The target is a PIN domain-containing protein from the TACK group.

Target sequence: MKRRVYVNKRKFRVLLDTSFILPFLGFKTDEVVMKTLPKLRNYDLYYSDLSLLEALWKIVKVIKREDLGIVVEGLKLIKRDLSLLDIDERAVEVALTLYICGHKDLIDNLLYGIAVSKNTKFLTVDKTLKDFVKEQGYVDVFIHPEELE

Starting minibinder: DDEDEDDEDDEDEDDEDEEKFFKVSSKKVAKYLPELLELRDSRDDEFFRKFALNQVKAMLNHEKNEEVKEELEALLEALEEEEEEYERRRRRRR

In silico complex, binder last:
């Protein structure tokens, strides 16, 4: 307890969207995301294999052989220091409902559904999904970069 | 003064995918340096220190501007020396 007080009682549990996973794999992304990274040390961080898959889809478009070690090392750090959250039936139900209702980004829908099912905040720069889920009567679990301390 | 006369009229097609993910734009590293230094200053958190190191290596692999590359190399060397110091202190604490 006293050695890891950086968990700072009651810091939020935060699920990262794909944009926040990419930098851990060595990739630069939007300035807003990059400016947010130092703040993440104050939170209890979670990830999904969905975000890893989506990040890898982006990475394969541009990866060079010399980047392989960087990606692998980043993955080791993620698996060691972040906590994995799995898809469950509630997340799938929520995600497919949002898709049917018109939000056609299934991965973001699933990440939102995981955050709801596992009682985390969902960190993203995209506010469109937030407005959409509120219109559908779902809970607001979003946290945006400007709200982090 | 940043009057790097932008000869941008001929490169729009080449840099689309790689620059989105790897490069610190054609501007100087100073645009992203504050964020990198804050990651470095997380020295009591091994995850964020090694993340910063990993990020600098990736930027260096993809940077084409020699002046920016020199700055990234200096930063990388400083970060690597700090990691060696942290490892020495951790072994002595046993």
């Amino acid at each position: 307890m006293k050695r890891r007080v950086y968990v700072n009682k009651r810091k939020f549990r935060v699920l990262l969207d794909t944009s926040f996973i990419l930098p851990f794999l060595g990739f630069k992304t939007d300035e807003v995301v990059m400016k947010t990274l130092p703040k993440l040390r104050n939170y209890d961080l979670y990830y999904s294999d969905l975000s890893l898959l989506e990040a890898l889809w982006k990475i394969v478009k541009v990866i060079k052989r010399e980047d392989l070690g960087i990606v692998v090392e980043g993955l080791k750090l993620i698996k060691r220091d972040l906590s994995l959250l799995d898809i469950d039936e509630r997340a799938v139900e929520v995600a497919l409902t949002l898709y049917i209702c018109g939000h056609k980004d299934l991965i973001d829908n699933l990440l939102y559904g995981i955050a709801v099912s596992k009682n985390t905040k969902f960190l993203t720069v995209d506010k469109t999904l937030k407005d959409f889920v509120k219109e559908q009567g779902y809970v607001d679990v979003f946290i945006h970069p400007e709200e982090l301390e | 003064d940043d009057e790097d006369e932008d000869d941008e009229d001929d490169e729009d097609e080449d840099d689309e995918d790689e620059e989105k993910f790897f490069k610190v734009s054609s501007k100087k590293v100073a645009k992203y340096l504050p964020e990198l230094l804050e990651l470095r200053d997380s020295r009591d958190d091994e995850f964020f220190r090694k993340f910063a190191l990993n990020q600098v290596k990736a930027m260096l692999n993809h940077e084409k501007n020699e002046e920016v590359k020199e700055e990234l190399e200096a930063l990388l060397e400083a970060l690597e020396e700090e990691e060696e110091e942290y490892e020495r202190r951790r072994r002595r604490r046993r």

All structures and effects on binding described here come from computer predictions, not measurements.

## Trial 1: Y32R and L39I

Binder Tyr32 sits in helix 3 and Leu39 in a loop. The starting design cannot be placed reliably on the target, so neither has known partners. With Y32R and L39I, predicted binding is essentially unchanged. Arg32 only grazes target Lys28 and Met34, and Ile39 makes no lasting contact.

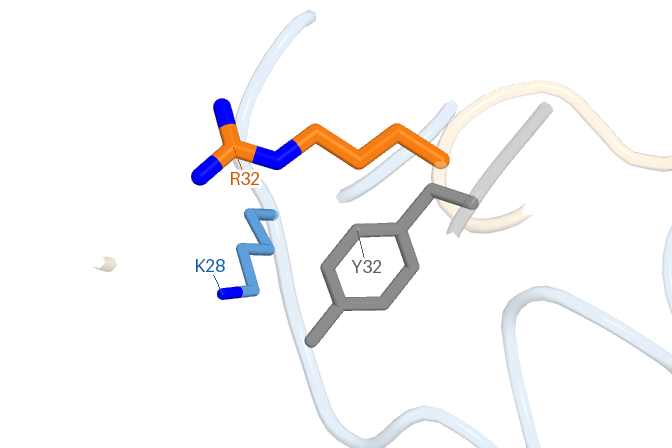
Y32R near target Lys28, with the old side chain in gray, the new one in orange and target residues in blue. Throughout, dashed lines are the polar contacts of just the one model drawn; a bond that most other predictions lack is treated as absent in the text.

## Trial 2: F22V

F22V shrinks a binder loop residue whose contacts are also unknown. It makes no appreciable difference to predicted binding. Val22 finds no regular partner, and the starting design remains the current lead.

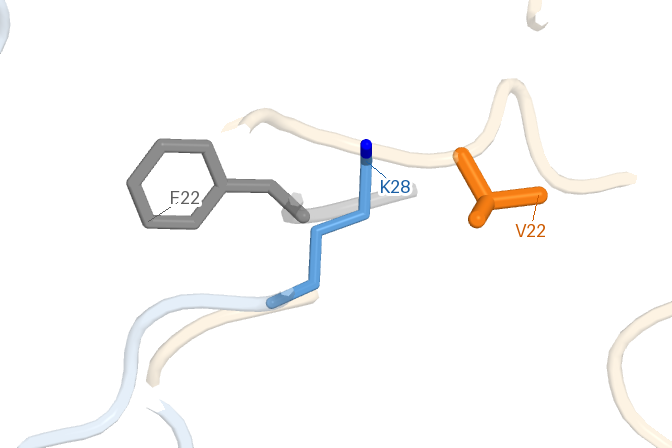
F22V near target Lys28, with the old binder overlaid on the new pose.

## Trial 3: E19Q

E19Q removes a negative charge from helix 2 of the still unplaced binder. Predicted binding holds level. Gln19 does not engage the target consistently, and the change is left behind.

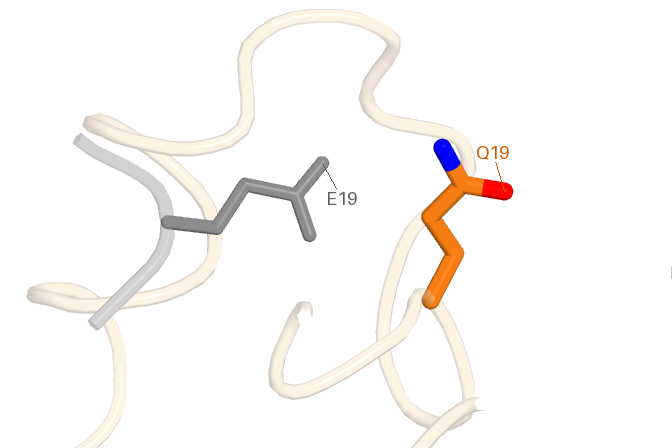
E19Q, with the old binder overlaid on the new pose and no target residue close enough to show.

## Trial 4: D41E

D41E lengthens an acidic side chain, again without known partners, in binder helix 4. Predicted binding is improved, and this becomes the current lead, now with a defined position on the target. Glu41 itself makes no lasting contact, so the gain has no direct explanation.

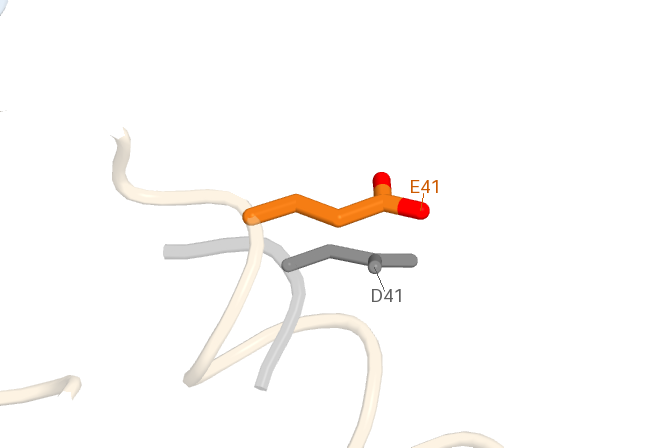
D41E, with no target residue close enough to show.

## Trial 5: F47A and R49Y

F47A and R49Y both fall in binder helix 5, where Phe47 rests against target Phe24, Leu77, Asp81 and Leu82 and Arg49 has no regular partner. The pair is expected to hurt badly, and the binder's placement becomes unreliable. Stripping the ring from a largely hydrophobic patch is the likely cause, though R49Y may contribute.

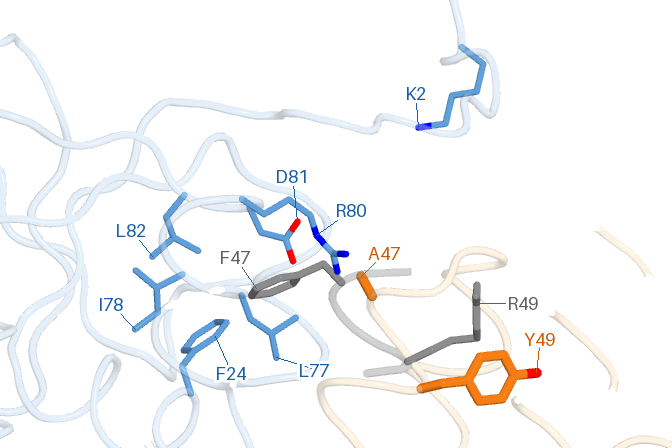
F47A and R49Y, with target residues including Phe24, Leu77, Asp81 and Leu82.

## Trial 6: F47L

F47L alone puts a branched hydrophobic side chain on that same patch. Predicted binding is reduced. Leu47 keeps target Phe24, Leu77 and Asp81 but loses Leu82, and the binder shifts. A broad, flat ring probably fills the site better.

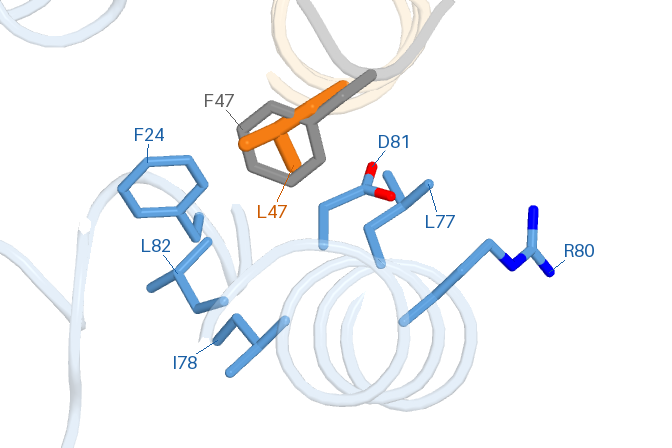
F47L beside target Phe24, Leu77, Asp81 and Leu82.

## Trial 7: Q55V and A58I

Q55V and A58I also alter helix 5. Binder Gln55 brushes target Pro23, Gly26, Lys28 and Met34, while Ala58 lies against Gly26 and Ile70. Together the changes are expected to help, and both enter the current lead.

Val55 settles onto target Pro23 and Gly26, and Ile58 adds Phe27 and Asp67 to its contacts. Glycine has no side chain, so these branched residues plausibly cover an exposed stretch of backbone. Elsewhere, binder Phe22 gains target Val62, while Tyr32 loses Met34.

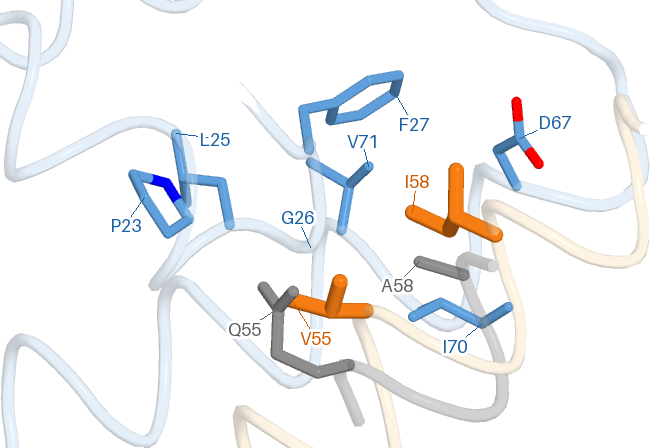
Q55V and A58I around target Pro23, Gly26, Phe27, Asp67 and Ile70.

## Trial 8: S42N and F47Y

S42N replaces a binder helix 4 serine that hydrogen-bonds to target Arg41, and F47Y adds a hydroxyl to the ring on the Phe24 patch. Predicted binding is sharply reduced, with no dependable docking position. Burying a hydroxyl could be costly, but Asn42 may share the blame.

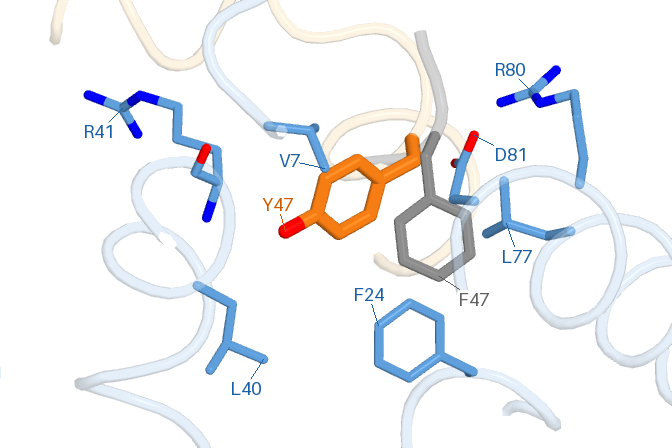
F47Y amid target Phe24, Leu40, Arg41, Leu77 and Asp81.

## Trial 9: E35D

E35D shortens a binder helix 3 residue that skims target Pro38. Predicted binding is about the same, so the current lead stands. Asp35 skims target Lys35 instead, suggesting a peripheral position, and a few contacts elsewhere fade.

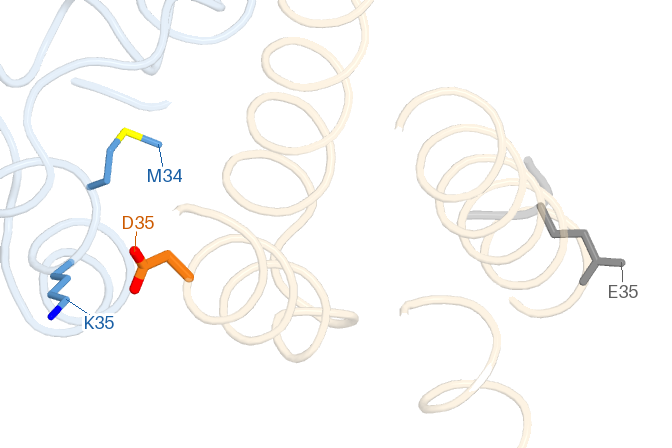
E35D near target Met34 and Lys35, with the old binder overlaid on the new pose.

## Trial 10: N54S and N61Y

N54S and N61Y replace asparagines in binder helix 5. Asn54 leans on target Ile70, while Asn61 touches Glu66 and hydrogen-bonds with Lys64 and Asp67. The combination is expected to hurt severely, leaving the binding mode uncertain. Tyrosine probably cannot reproduce the compact amide's bonds, though the smaller Ser54 could also matter.

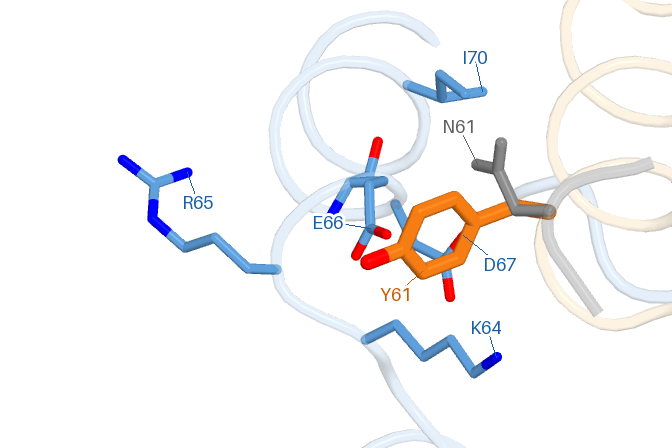
N61Y near target Lys64, Glu66 and Asp67, with the variant overlaid on the earlier pose.

## Trial 11: F22E, K50I and K57I

F22E charges a binder loop residue that contacts target Phe27, Lys28 and Val62. K50I and K57I replace helix 5 lysines lying against target Leu77 and Ile70, respectively. Predicted binding falls steeply, and no trustworthy placement remains. Glutamate seems ill suited to Phe22's oily neighbors, but the effects cannot be separated.

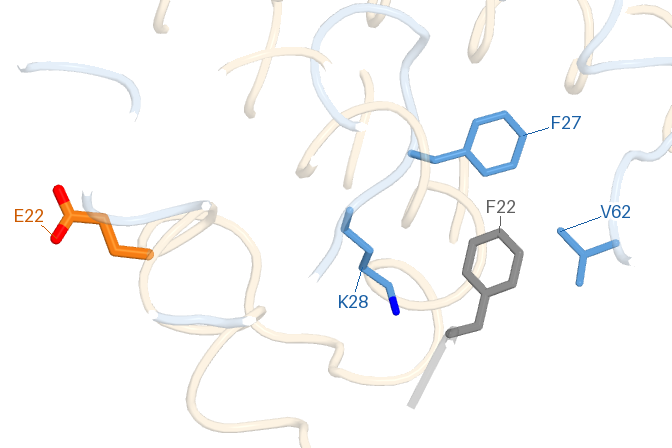
F22E near target Phe27, Lys28 and Val62, with the variant overlaid on the earlier pose.

## Trial 12: L39Q and V55S

L39Q and V55S make hydrophobic binder residues polar: Leu39 rests on target Arg41, and Val55 on Pro23 and Gly26. This is expected to hurt. Gln39 now only grazes Arg41, and Ser55 only Gly26, so lost nonpolar packing at either site could be responsible.

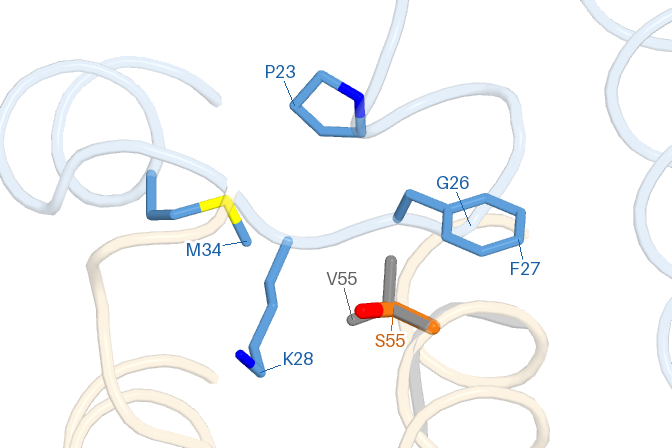
V55S near target Pro23 and Gly26.

## Trial 13: L36Y

L36Y enlarges a binder helix 3 residue that touches target Pro38. Predicted binding hardly moves, and the change is not kept. Tyr36 has no lasting partner, suggesting that leucine's contact contributes little.

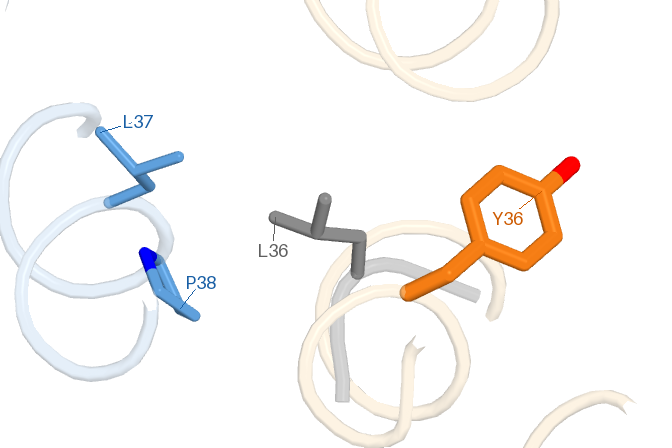
L36Y near target Leu37 and Pro38.

## Trial 14: F51M

F51M replaces a binder helix 5 ring nestled against target Pro23, Phe24 and Leu37. Predicted binding is improved, and Met51 joins the current lead. Its partners are the same, so the contacts alone do not explain the gain. Flexible methionine may simply fit this hydrophobic spot more comfortably.

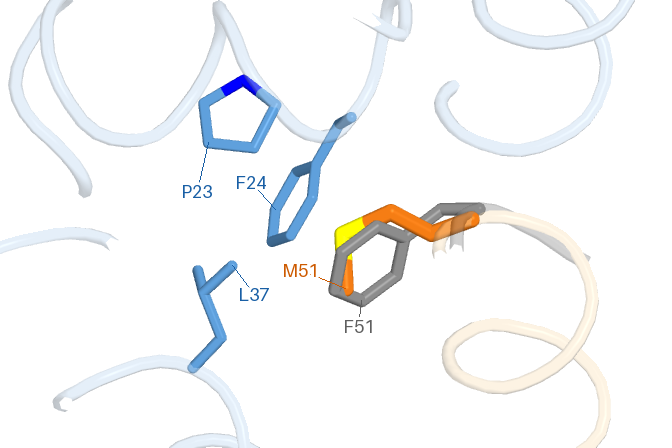
F51M against target Pro23, Phe24 and Leu37.

## Trial 15: V55Y and K57L

Binder Val55 now touches target Gly26 and Lys28, and Lys57 rests on Ile70. With V55Y and K57L, predicted binding is greatly reduced. Leu57 keeps Ile70 and Tyr55 additionally reaches Phe27 and Met34, but binder Phe21 loses target Phe27, and Phe22 loses its backbone hydrogen bond to Lys28. The bulky tyrosine may be crowding that stretch of binder away, although K57L could contribute.

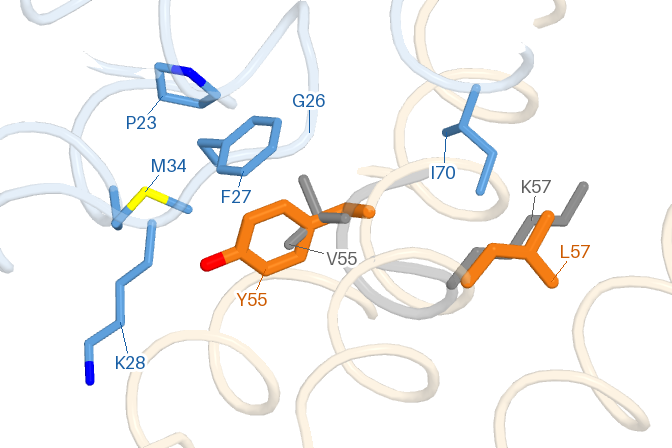
V55Y and K57L around target Gly26, Phe27, Lys28, Met34 and Ile70.

## Trial 16: E19T and I58A

E19T alters a binder residue touching target Val62, and I58A trims the one spanning Gly26, Phe27, Asp67 and Ile70. A large loss of binding is predicted. Thr19 disengages, Ala58 retains only Gly26, and binder Phe21 and Phe22 lose contacts too. Alongside trial 7, this suggests that position 58 needs bulk, though neither trial isolates it.

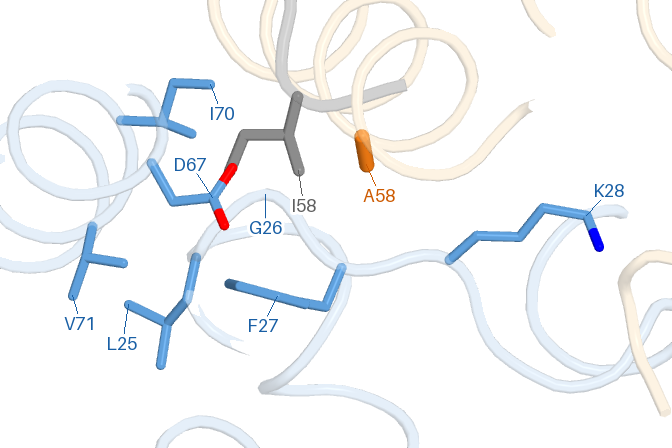
I58A near target Gly26, Phe27, Asp67 and Ile70.

## Trial 17: L36M, S42V and E83D

Binder Leu36 just brushes target Met34 at this stage, while Ser42 and Glu83, in helix 6, have no regular partners. L36M, S42V and E83D together are expected to help, and all pass into the current lead.

Met36 lies against target Leu37 and Pro38, Val42 against Pro38 and Arg41, and Asp83 makes no lasting contact. Better nonpolar cover around Pro38 is the likely benefit. It comes even though binder Asp45 loses a salt bridge to Arg41 and approaches the similarly charged target Asp81.

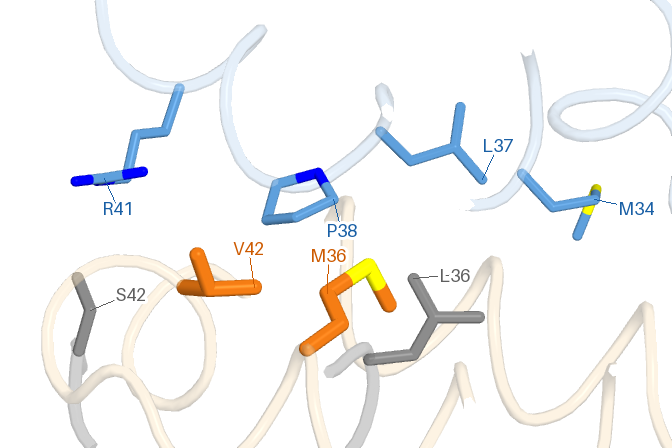
L36M and S42V around target Leu37, Pro38 and Arg41.

## Trial 18: K23G and F47L

K23G removes a binder loop lysine that forms a salt bridge with target Asp30, and F47L again replaces the ring on the Phe24 patch. Predicted binding is reduced. Gly23 loses the bridge, while Leu47 keeps phenylalanine's partners, even Leu82. Either change could be responsible, and trial 6 suggests leucine carries a cost of its own.

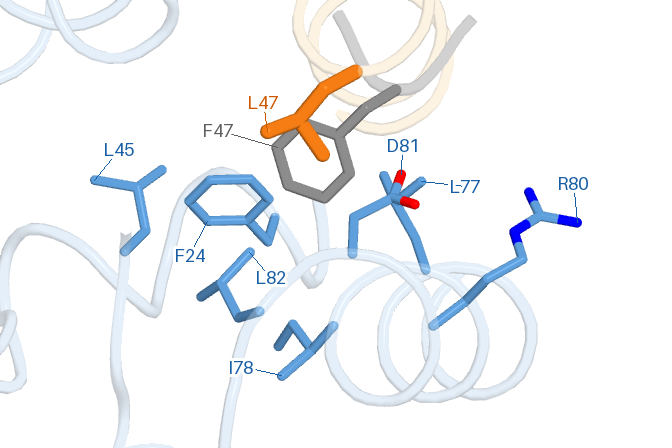
F47L beside target Phe24, Leu77, Asp81 and Leu82.

## What the target wants

The best design comes from trial 17 and carries L36M, D41E, S42V, F51M, Q55V, A58I and E83D. Its interface is modelled with confidence, and predicted binding is far better than at the start.

Final sequence: DDEDEDDEDDEDEDDEDEEKFFKVSSKKVAKYLPEMLELREVRDDEFFRKMALNVVKIMLNHEKNEEVKEELEALLEALEEEDEEYERRRRRRR

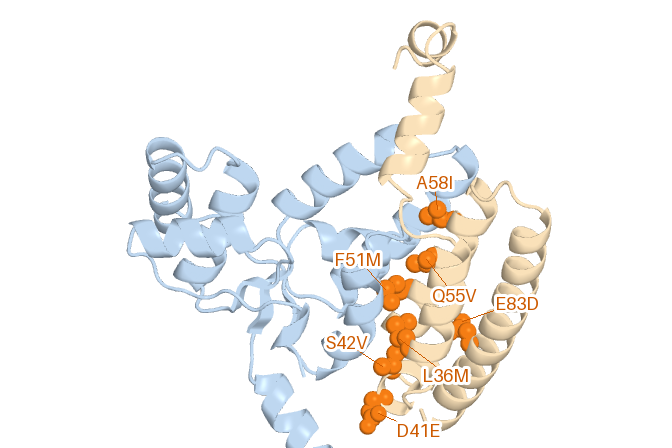
The final complex, with the target in pale blue, the binder in pale orange and side chains that differ from the start as orange spheres.

The predictions favor a hydrophobic stripe along binder helix 5: phenylalanine at 47 against target Phe24, Leu77 and Leu82, flexible methionine at 51 against Pro23 and Leu37, compact valine at 55 over Gly26, and larger isoleucine at 58 between Phe27 and Ile70. On the flanks, binder Phe21 and Phe22 cover target Phe27 and Val62, while Met36 and Val42 cover Pro38.

Polar contacts edge this surface, with binder Asn61 and His62 bonding to target Asp67, Lys23 pairing with Asp30, and Glu46 with Arg80. Glutamate is favored at binder position 41, for unclear reasons.

The predictions argue most directly against giving up Phe47, even for leucine. Evidence from combined changes also warns against serine or tyrosine at 55, alanine at 58, glutamate at 22, glycine at 23 and tyrosine at 61.